# Mutating a minibinder against CheW

The target was the bacterial chemotaxis protein CheW.

Target sequence: MSGAEIAVASTQYLTFRLGEETFALDVAEVREILDFTTVTKVPRTPSFMRGVINLRGSVVPVMDLRLKFGMSATEQTVNSCVIVVELTIEDDQVVVGVLADAVQEVIDLEPEQVEPAPRIGTRLNMEFIVGMGKHNGGFMMILDLDKIFQSSDLATDEAA

Starting binder sequence: SKYPPPKSFKDLVDLTKRIYRDEYGDKLPPEPKAPKPNPDLKGPRTRLSAEQIADYVKAFKNR

This is the structural model for those sequences.
Amino acid sequence: MSGAEIAVASTQYLTFRLGEETFALDVAEVREILDFTTVTKVPRTPSFMRGVINLRGSVVPVMDLRLKFGMSATEQTVNSCVIVVELTIEDDQVVVGVLADAVQEVIDLEPEQVEPAPRIGTRLNMEFIVGMGKHNGGFMMILDLDKIFQSSDLATDEAA
Amino acid sequence: SKYPPPKSFKDLVDLTKRIYRDEYGDKLPPEPKAPKPNPDLKGPRTRLSAEQIADYVKAFKNR
Repeated sequence: MSGAEIAVASTQYLTFRLGEETFALDVAEVREILDFTTVTKVPRTPSFMRGVINLRGSVVPVMDLRLKFGMSATEQTVNSCVIVVELTIEDDQVVVGVLADAVQEVIDLEPEQVEPAPRIGTRLNMEFIVGMGKHNGGFMMILDLDKIFQSSDLATDEAA
Repeated sequence: SKYPPPKSFKDLVDLTKRIYRDEYGDKLPPEPKAPKPNPDLKGPRTRLSAEQIADYVKAFKNR
């Protein structure tokens, strides 16, 4: 019986809400957080690619994680925001925004607070989940952005 | 076709930028508002610490 860890790279996470669910991602990947405003729709892209924004003169695509996970589209509210993430994938820098219904906090998780994710519905791909974080009596799904951006699974773009 | 299907999300990101440029040229899209900057974070940014992210989240929630 080993104590194998599924999510080990970082102890600090940014938590955010998609619908009623709490998600988390590694703060090391977060570049900045912006208000969700009107994005410019780009034709010939999947529905979960909501459009683009201007980040200090650069065109940055914005992905709707709710749509990617089979939920209804993210609504623009006073709480909704764009989380700008930056990843290095195979020596390329990838900068993209992801929509959130609300950003909550930055927390520290010890490895013991992260458990393997259970299988959950066909619309939320377990491949993209590092594990379940346990914090203050609640759970959150920790996203694996590297797997999301390397994934070839582009067929799950239906609106909820 | 002019835009071959992307093979990954990374390809989709790149394709989205290419389509945008073809449709809109050098016109920049709208720039979202950001929380009030922490004065200690002035200058070019490439990465933020967890402490800086926490400051941004706090400022965003208090706007």

Every structure and binding outcome described here was computed, with no experimental measurement behind it.

## Mutant 1: p.Tyr20Leu, p.Leu28Asn, p.Pro30Gln, p.Ile53Met

In the binder's first helix, Tyr20 lay against CheW Thr40, Val42, Val52 and Val59. Binder loop residues Leu28 and Pro30 met target Asn54, and second-helix Ile53 touched target Val27, Val30 and Val106.

With these mutations in place, the binder was predicted to fall far short of the incumbent, the starting design. Met53 kept the same partners, but Leu20 lost target Thr40 and Asn28 lost target Gly57. Reduced surface coverage may have contributed.

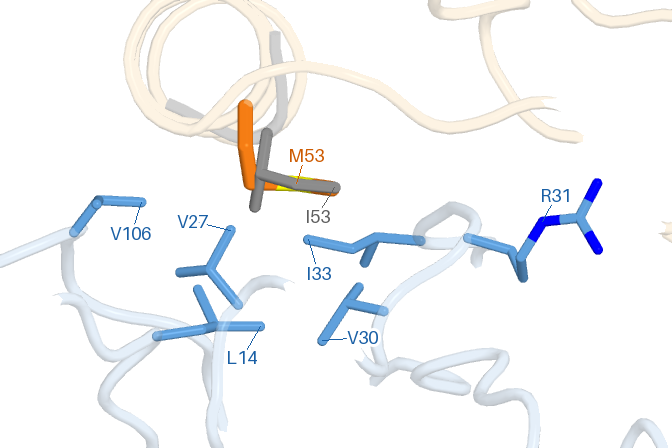
The p.Ile53Met site near CheW Val27, Val30 and Val106, with the old side chain gray, the new one orange and target residues blue. Each close-up shows one of several predicted models, with close polar atoms joined by dashes; some don't hold up in repeat predictions, and the text doesn't count them.

## Mutant 2: p.Ala54Thr, p.Val57Ala

On the binder's second helix, Ala54 rested on CheW Val106, and Val57 on CheW Val103.

This mutant was expected to bind about as well as the incumbent, which was retained. Thr54 preserved its contact, while Ala57 only grazed the target strand. Close packing at position 57 seemed dispensable, at least alongside Thr54.

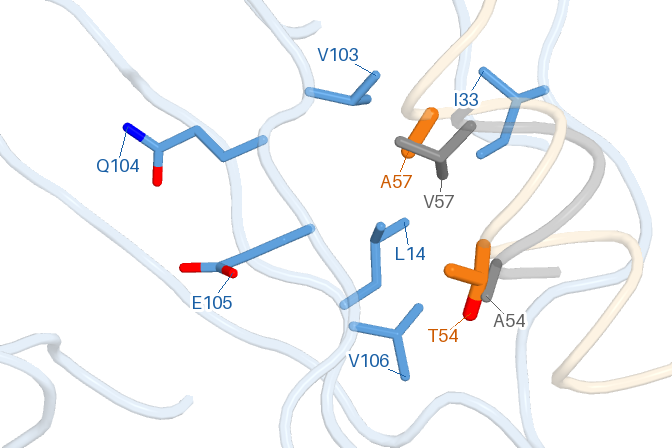
The p.Val57Ala and p.Ala54Thr sites with CheW Val103 through Val106.

## Mutant 3: p.Tyr3Glu, p.Thr16Leu

Near the binder's amino terminus, Tyr3 touched CheW Arg44; first-helix Thr16 sat against target Val42, Thr45 and Pro61.

Introducing the pair lowered predicted affinity. Leu16 additionally reached target Met49 and Val52, but Glu3 had no stable partner, and binder Pro6 and Lys17 lost their packing. These losses may have outweighed the added hydrophobic contact.

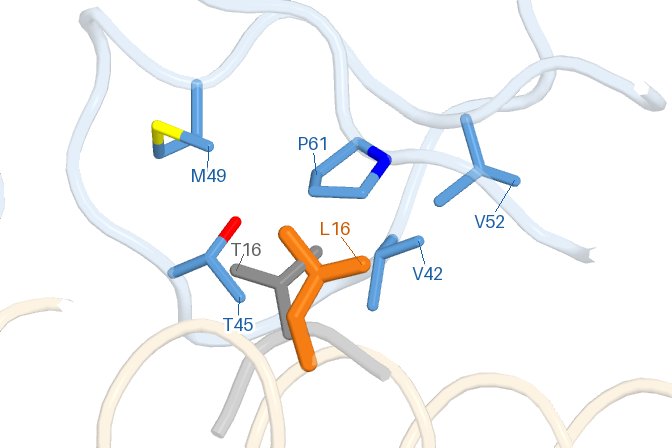
The p.Thr16Leu site among CheW Val42, Thr45, Met49, Val52 and Pro61.

## Mutant 4: p.Lys7Arg, p.Ala34Ile, p.Leu48Phe, p.Ala54Ser

In the binder's loops, Lys7 and Ala34 only skimmed CheW, while Leu48 leaned on target Arg31. Helical Ala54 touched target Val106.

The computed comparison with the incumbent was a tie, and nothing was carried forward. Phe48 and Ser54 kept their predecessors' partners, and Arg7 stayed peripheral. Ile34 settled against target Leu34, perhaps offsetting contacts lost at binder Pro29 and Pro30.

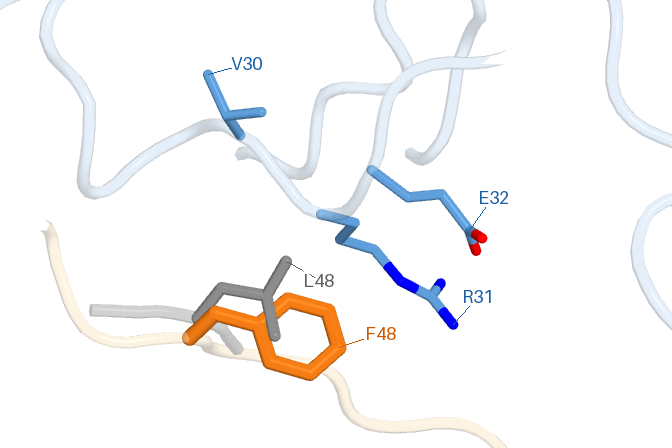
The p.Leu48Phe site beside CheW Val30, Arg31 and Glu32.

## Mutant 5: p.Leu12Tyr, p.Arg45Gln

The binder's first-helix Leu12 covered a hydrophobic patch of CheW Pro46, Phe48 and Met49. Its loop residue Arg45 had no lasting partner.

When both were replaced, the binder was predicted to bind worse. Tyr12 gained target Leu154 but lost Phe48, and Gln45 merely brushed CheW. The larger, polar-tipped ring probably suited this patch less well, although it was not tested alone.

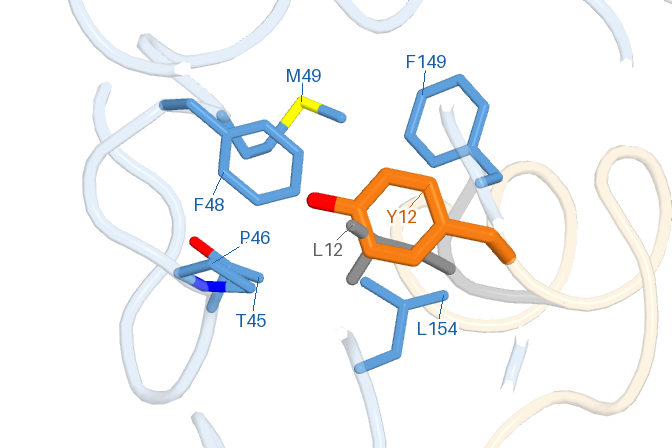
The p.Leu12Tyr site with CheW Pro46, Phe48, Met49 and Leu154.

## Mutant 6: p.Pro29Ala, p.Glu31Arg, p.Ala34Glu, p.Arg45His

In the binder's central loop, Pro29 lay on CheW Val52, Ile53 and Val59 and hydrogen-bonded to Asn54. Binder Glu31 bonded to the backbone of target Arg56; binder Ala34 and Arg45 made little or no contact.

After these mutations, the model showed a loss in affinity relative to the incumbent. Ala29 disengaged, Arg31 lacked the glutamate's bond, and neither Glu34 nor His45 engaged firmly. The loop had apparently loosened around target Asn54.

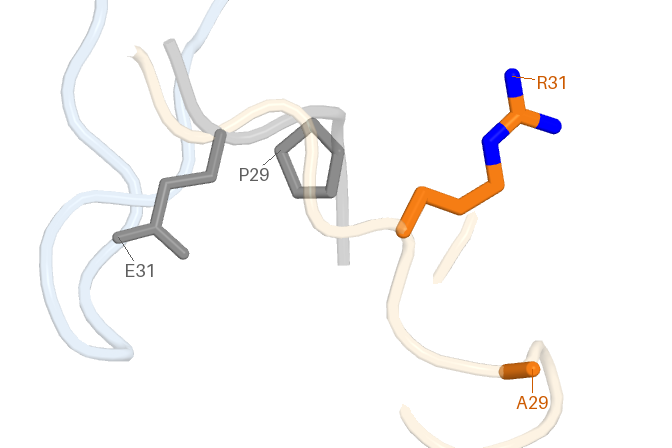
The p.Pro29Ala and p.Glu31Arg sites, with the old binder overlaid on the new pose and no target residue near enough to draw.

## Mutant 7: p.Ala34Gly, p.Arg45Tyr

Binder loop residue Ala34 lightly touched CheW Ile33 and Leu34, whereas binder Arg45 was unengaged.

With both mutations in place, the binder matched the incumbent in predicted binding and did not replace it. Gly34 grazed target Asp35, and Tyr45 target Glu86 and Gln93. Binder Glu31 lost its bond to target Arg56, as in mutant 2, suggesting that this bond mattered little.

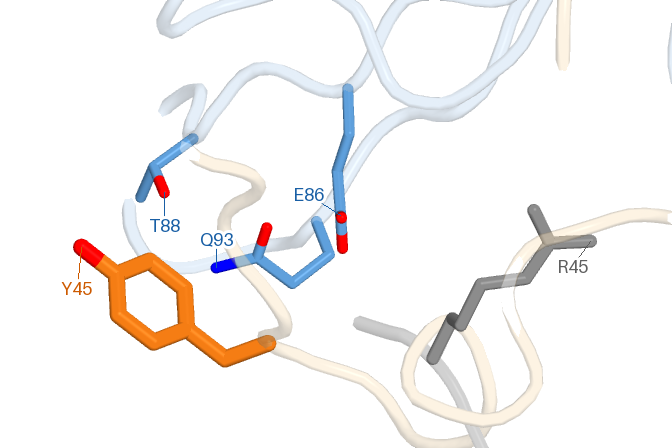
The p.Arg45Tyr site near CheW Glu86, Thr88 and Gln93, with the old binder overlaid on the new pose.

## Mutant 8: p.Ser8Asp, p.Ala34Pro, p.Ala54Glu, p.Lys58Ala

Just before the binder's first helix, Ser8 skirted the region around CheW Gln150. Binder Ala34 brushed target Leu34, Ala54 met target Val106, and second-helix Lys58 had no regular partner.

The mutant was expected to bind more tightly, and it became the incumbent. Pro34 packed against target Leu34, while positions 8, 54 and 58 gained no partners. Farther along the binder loop, the Gly43 and Thr46 backbones bonded to target Arg56, and that of Pro44 to target Arg31. Proline may have stiffened the loop favorably, but the charge changes could also have helped.

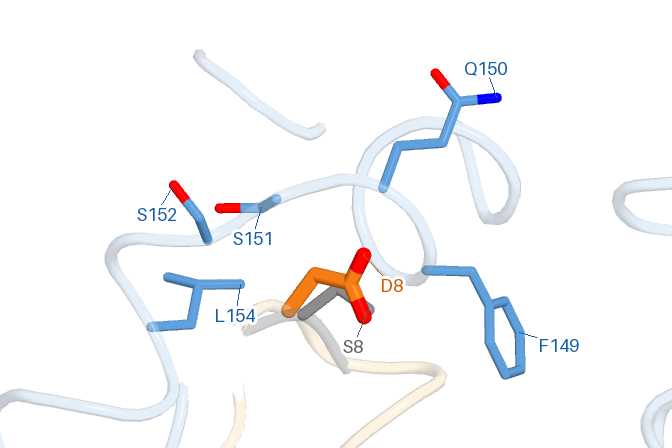
The p.Ser8Asp site with CheW Phe149 through Ser152 and Leu154.

## Mutant 9: p.Pro32Ala, p.Lys36Ile

Within the binder loop, Pro32 contacted CheW Leu34 and Ile53; binder Lys36 made no persistent contact.

Introducing these mutations raised predicted affinity, and both were kept. Ala32 retained the packing and formed a backbone hydrogen bond with target Asn54, replacing the one from binder Pro30. Unlike proline, alanine has an amide hydrogen to donate, a plausible explanation. Ile36 stayed off the target, though an indirect contribution remained possible.

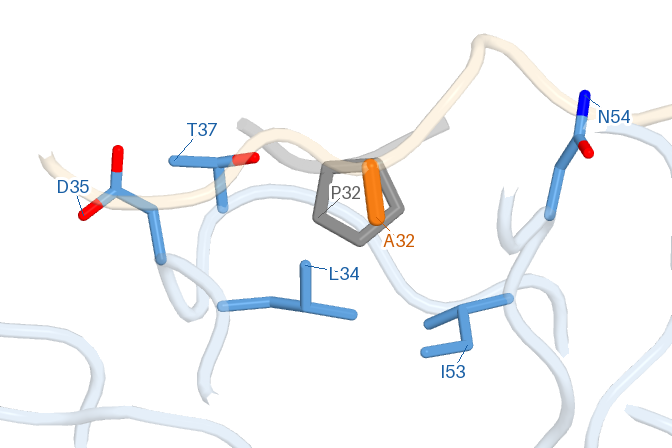
The p.Pro32Ala site beside CheW Leu34, Ile53 and Asn54.

## Mutant 10: p.Leu28Gln, p.Lys33Arg, p.Pro34Asn, p.Lys61Thr

Binder loop residues Leu28, Lys33 and Pro34 met CheW Gly57, Asp35 and Leu34, respectively. Second-helix Lys61 bonded to the backbone of target Gln104.

In predicted binding, the advantage went to the incumbent. Arg33 added a salt bridge to target Asp35 and Asn34 a hydrogen bond to target Glu32, but Gln28 and Thr61 made only glancing contact. Backbone bonds from binder Phe9 and Lys10 also vanished. The new polar contacts apparently could not compensate.

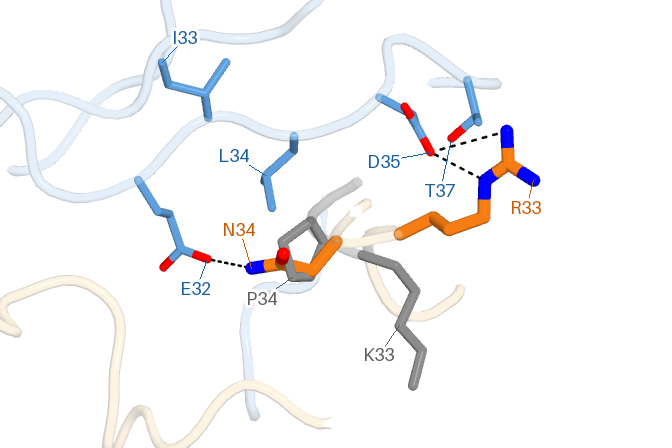
The p.Pro34Asn and p.Lys33Arg sites along CheW Glu32 through Asp35.

## Mutant 11: p.Ile19Tyr, p.Leu48Phe

The binder's first-helix Ile19 fitted against CheW Val42, Pro43 and Arg44, and its loop Leu48 against target Arg31 and Glu32.

With both replaced, the binder was predicted to bind far worse. Phe48 kept its partners, but Tyr19 retained only target Arg44, which lost its salt bridge to binder Glu23. Because Phe48 had been tolerated in mutant 4, albeit in another background, a poorly fitting ring at position 19 was the likelier cause.

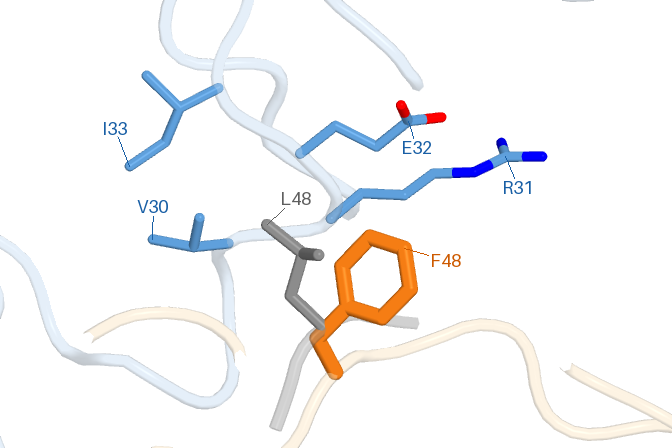
The p.Leu48Phe site with CheW Val30 through Ile33.

## Mutant 12: p.Phe9Gln, p.Leu12Val

Early in the binder's first helix, Phe9 contacted CheW Phe48, Met49, Met63, Ile148, Phe149 and Leu154. Binder Leu12 adjoined it on target Pro46, Phe48 and Met49.

After these mutations, the binder showed a computed gain in affinity and became the incumbent. Gln9 preserved much of the packing while adding hydrogen bonds to target Lys68 and the backbones of Phe149 and Asp153. Val12 added target Leu154. Glutamine seemed to suit a hydrophobic site with a polar rim.

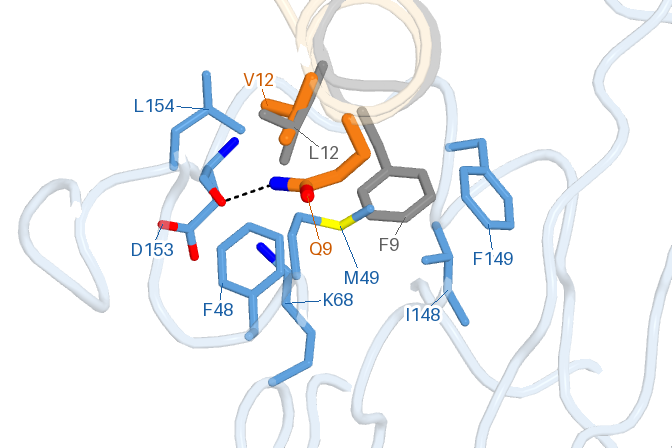
The p.Phe9Gln and p.Leu12Val sites with CheW Phe48, Lys68, Phe149, Asp153 and Leu154.

## Mutant 13: p.Asp8Asn, p.Gln9Phe

At the entry to the binder's first helix, Asp8 touched CheW Gln150, and Gln9 held its bonds to target Lys68 and Asp153.

With this pair in place, the binder was modelled as underperforming the incumbent. Phe9 regained target Met49 and Met63 but forfeited those bonds, and Asn8 made only faint contacts. Since Val12 remained, the result supported a role for Gln9, though removing the aspartate may also have mattered.

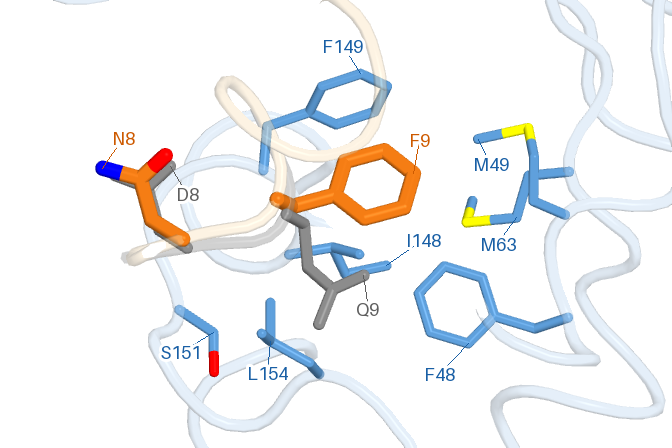
The p.Gln9Phe and p.Asp8Asn sites near CheW Phe48, Met49, Met63 and Phe149.

## Mutant 14: p.Tyr20Arg, p.Glu23Pro, p.Pro34Met, p.Lys61Arg

On the binder's first helix, Tyr20 covered CheW Val42, Val52 and Val59, and Glu23 paired with target Arg44. Binder Pro34 and Lys61 met target Leu34 and Gln104, respectively.

This mutant was expected to bind far less tightly than the incumbent. It could not be placed reliably on CheW, so its contacts were unknown. On chemical grounds, a charge facing valines and a proline within a helix were both plausible liabilities.

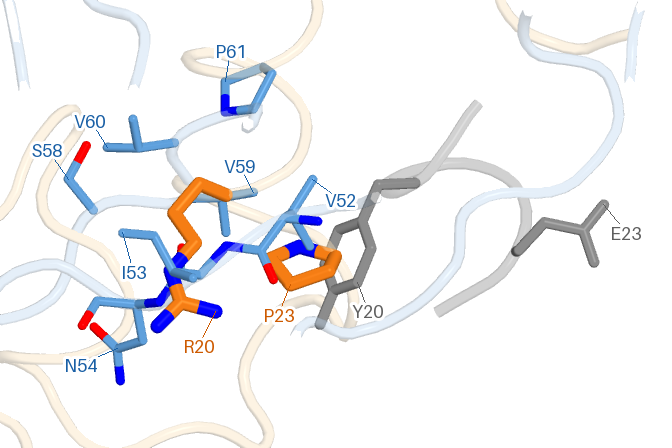
The p.Tyr20Arg and p.Glu23Pro mutant overlaid on the earlier design's pose, with CheW Val52, Val59 and Pro61.

## Mutant 15: p.Gln9Val, p.Phe60His

Binder Gln9 bonded to CheW Lys68 and Asp153, while second-helix Phe60 rested on target Ile33, Cys81 and Val103.

Introducing these mutations sharply lowered predicted affinity. Val9 kept its backbone bonds but could not make side-chain ones. His60 touched target Asn79 and Cys81, leaving Ile33 and Val103. Both helices probably lost anchorage, in proportions that could not be separated.

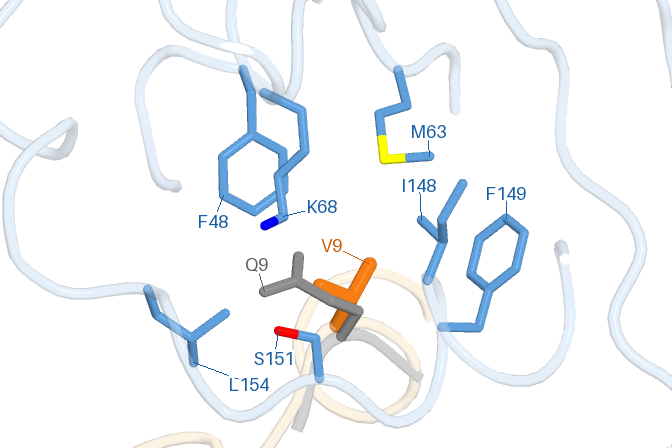
The p.Gln9Val site among CheW Phe48, Lys68, Ile148 and Phe149.

## Mutant 16: p.Pro6Leu, p.Glu31Leu, p.Pro34Tyr, p.Pro44Leu

Binder loop residues Pro6, Glu31 and Pro34 touched CheW Leu154, Asn54 and Leu34, respectively. Binder Pro44 bonded to target Arg31 and lay against Arg56 and Ser58.

The predicted binding comparison strongly favored the incumbent. Leu31 kept its contact and Tyr34 bonded to target Glu32 and Arg56, but Leu6 detached and Leu44 scarcely reached CheW. Removing the prolines may have cost both packing and loop rigidity.

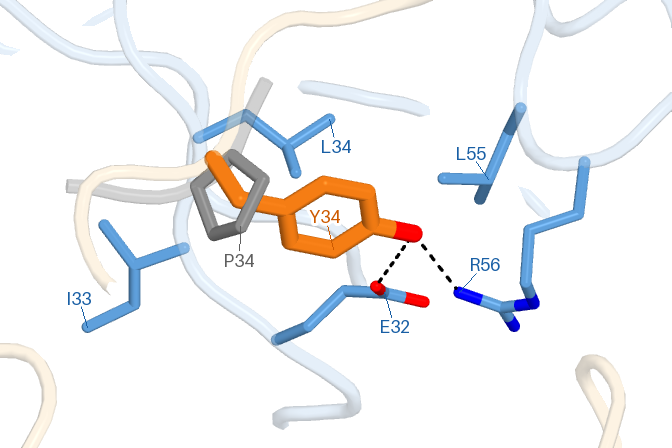
The p.Pro34Tyr site with CheW Glu32, Leu34 and Arg56.

## Mutant 17: p.Val13Leu, p.Glu31Gln, p.Lys33Leu, p.Pro34Glu

The binder's first-helix Val13 nestled among CheW Pro61, Val96 and Phe149. Its loop residues Glu31, Lys33 and Pro34 met target Asn54, Asp35 and Leu34, respectively.

Once these were mutated, the binder was predicted to bind much worse. Leu13 and Leu33 broadened their packing, while Gln31 loosened. Glu34 formed a salt bridge with target Arg56 but approached the like-charged target Glu32, and binder Pro44 lost its bond to target Arg31. Repulsion and a more flexible loop were possible causes.

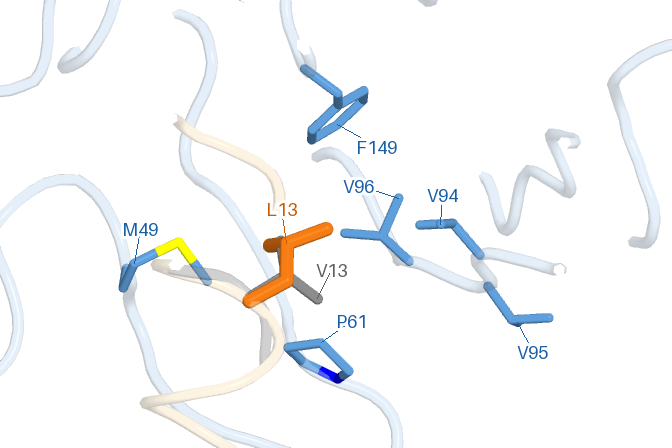
The p.Val13Leu site among CheW Met49, Pro61, Val96 and Phe149.

## Mutant 18: p.Leu48Tyr, p.Glu54Phe

Binder loop residue Leu48 lay along CheW Arg31 and Glu32, sharing a backbone bond with the arginine. Second-helix Glu54 touched target Val106.

After these mutations, the binder showed a large computed loss in affinity relative to the incumbent. Tyr48 bonded to target Glu32 but lost the backbone bond, and binder Lys33 lost its own to target Asp35. Phe54 gained no partners. The bulkier pair may have shifted the loop out of alignment.

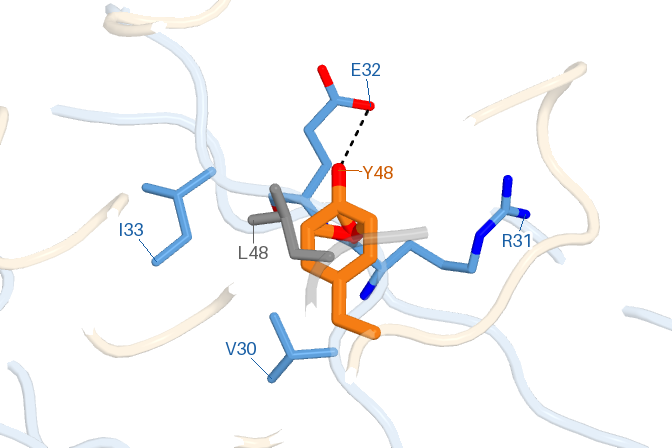
The p.Leu48Tyr site beside CheW Val30 through Ile33.

## The final design and what CheW wants from a binder

Mutant 12 was the best overall and was predicted to bind far better than the start. It carried p.Ser8Asp, p.Phe9Gln, p.Leu12Val, p.Pro32Ala, p.Ala34Pro, p.Lys36Ile, p.Ala54Glu and p.Lys58Ala.

Final binder sequence: SKYPPPKDQKDVVDLTKRIYRDEYGDKLPPEAKPPIPNPDLKGPRTRLSAEQIEDYVAAFKNR

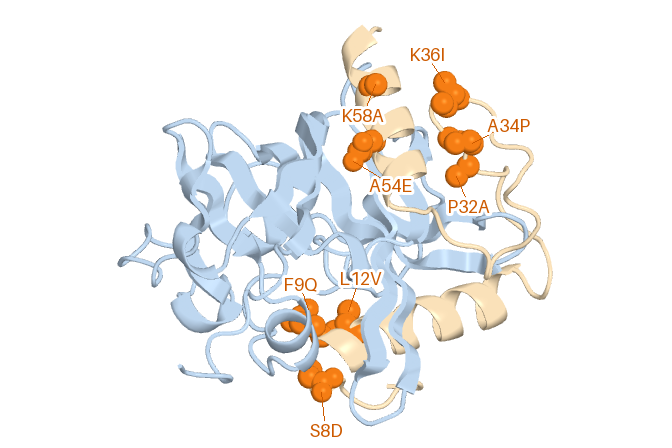
The final complex, with CheW pale blue, the binder pale orange and side chains differing from the start as orange spheres.

On the binder's first helix, the predictions favored compact side chains at Val12, Val13, Thr16 and Ile19, with aromatic Tyr20 over the target's valines. At position 9 they favored glutamine, which combined packing with hydrogen bonds to CheW Lys68 and Asp153.

In the central loop, the favored design relied heavily on backbone hydrogen bonds to target Arg31, Asp35, Asn54 and Arg56. It had binder prolines at 29, 34 and 44, an available amide at Ala32, and leucine at 48. On the second helix it kept hydrophobic Phe60 and hydrogen-bonding Lys61, while small replacements at 54 and 57 were tolerated.

The predictions disfavored mutants with tyrosine at binder positions 12, 19 or 48, replacements of Tyr20 or Phe60, or new side-chain contacts gained at the expense of backbone bonds. Because every mutant combined several mutations, each single-position preference remained an inference.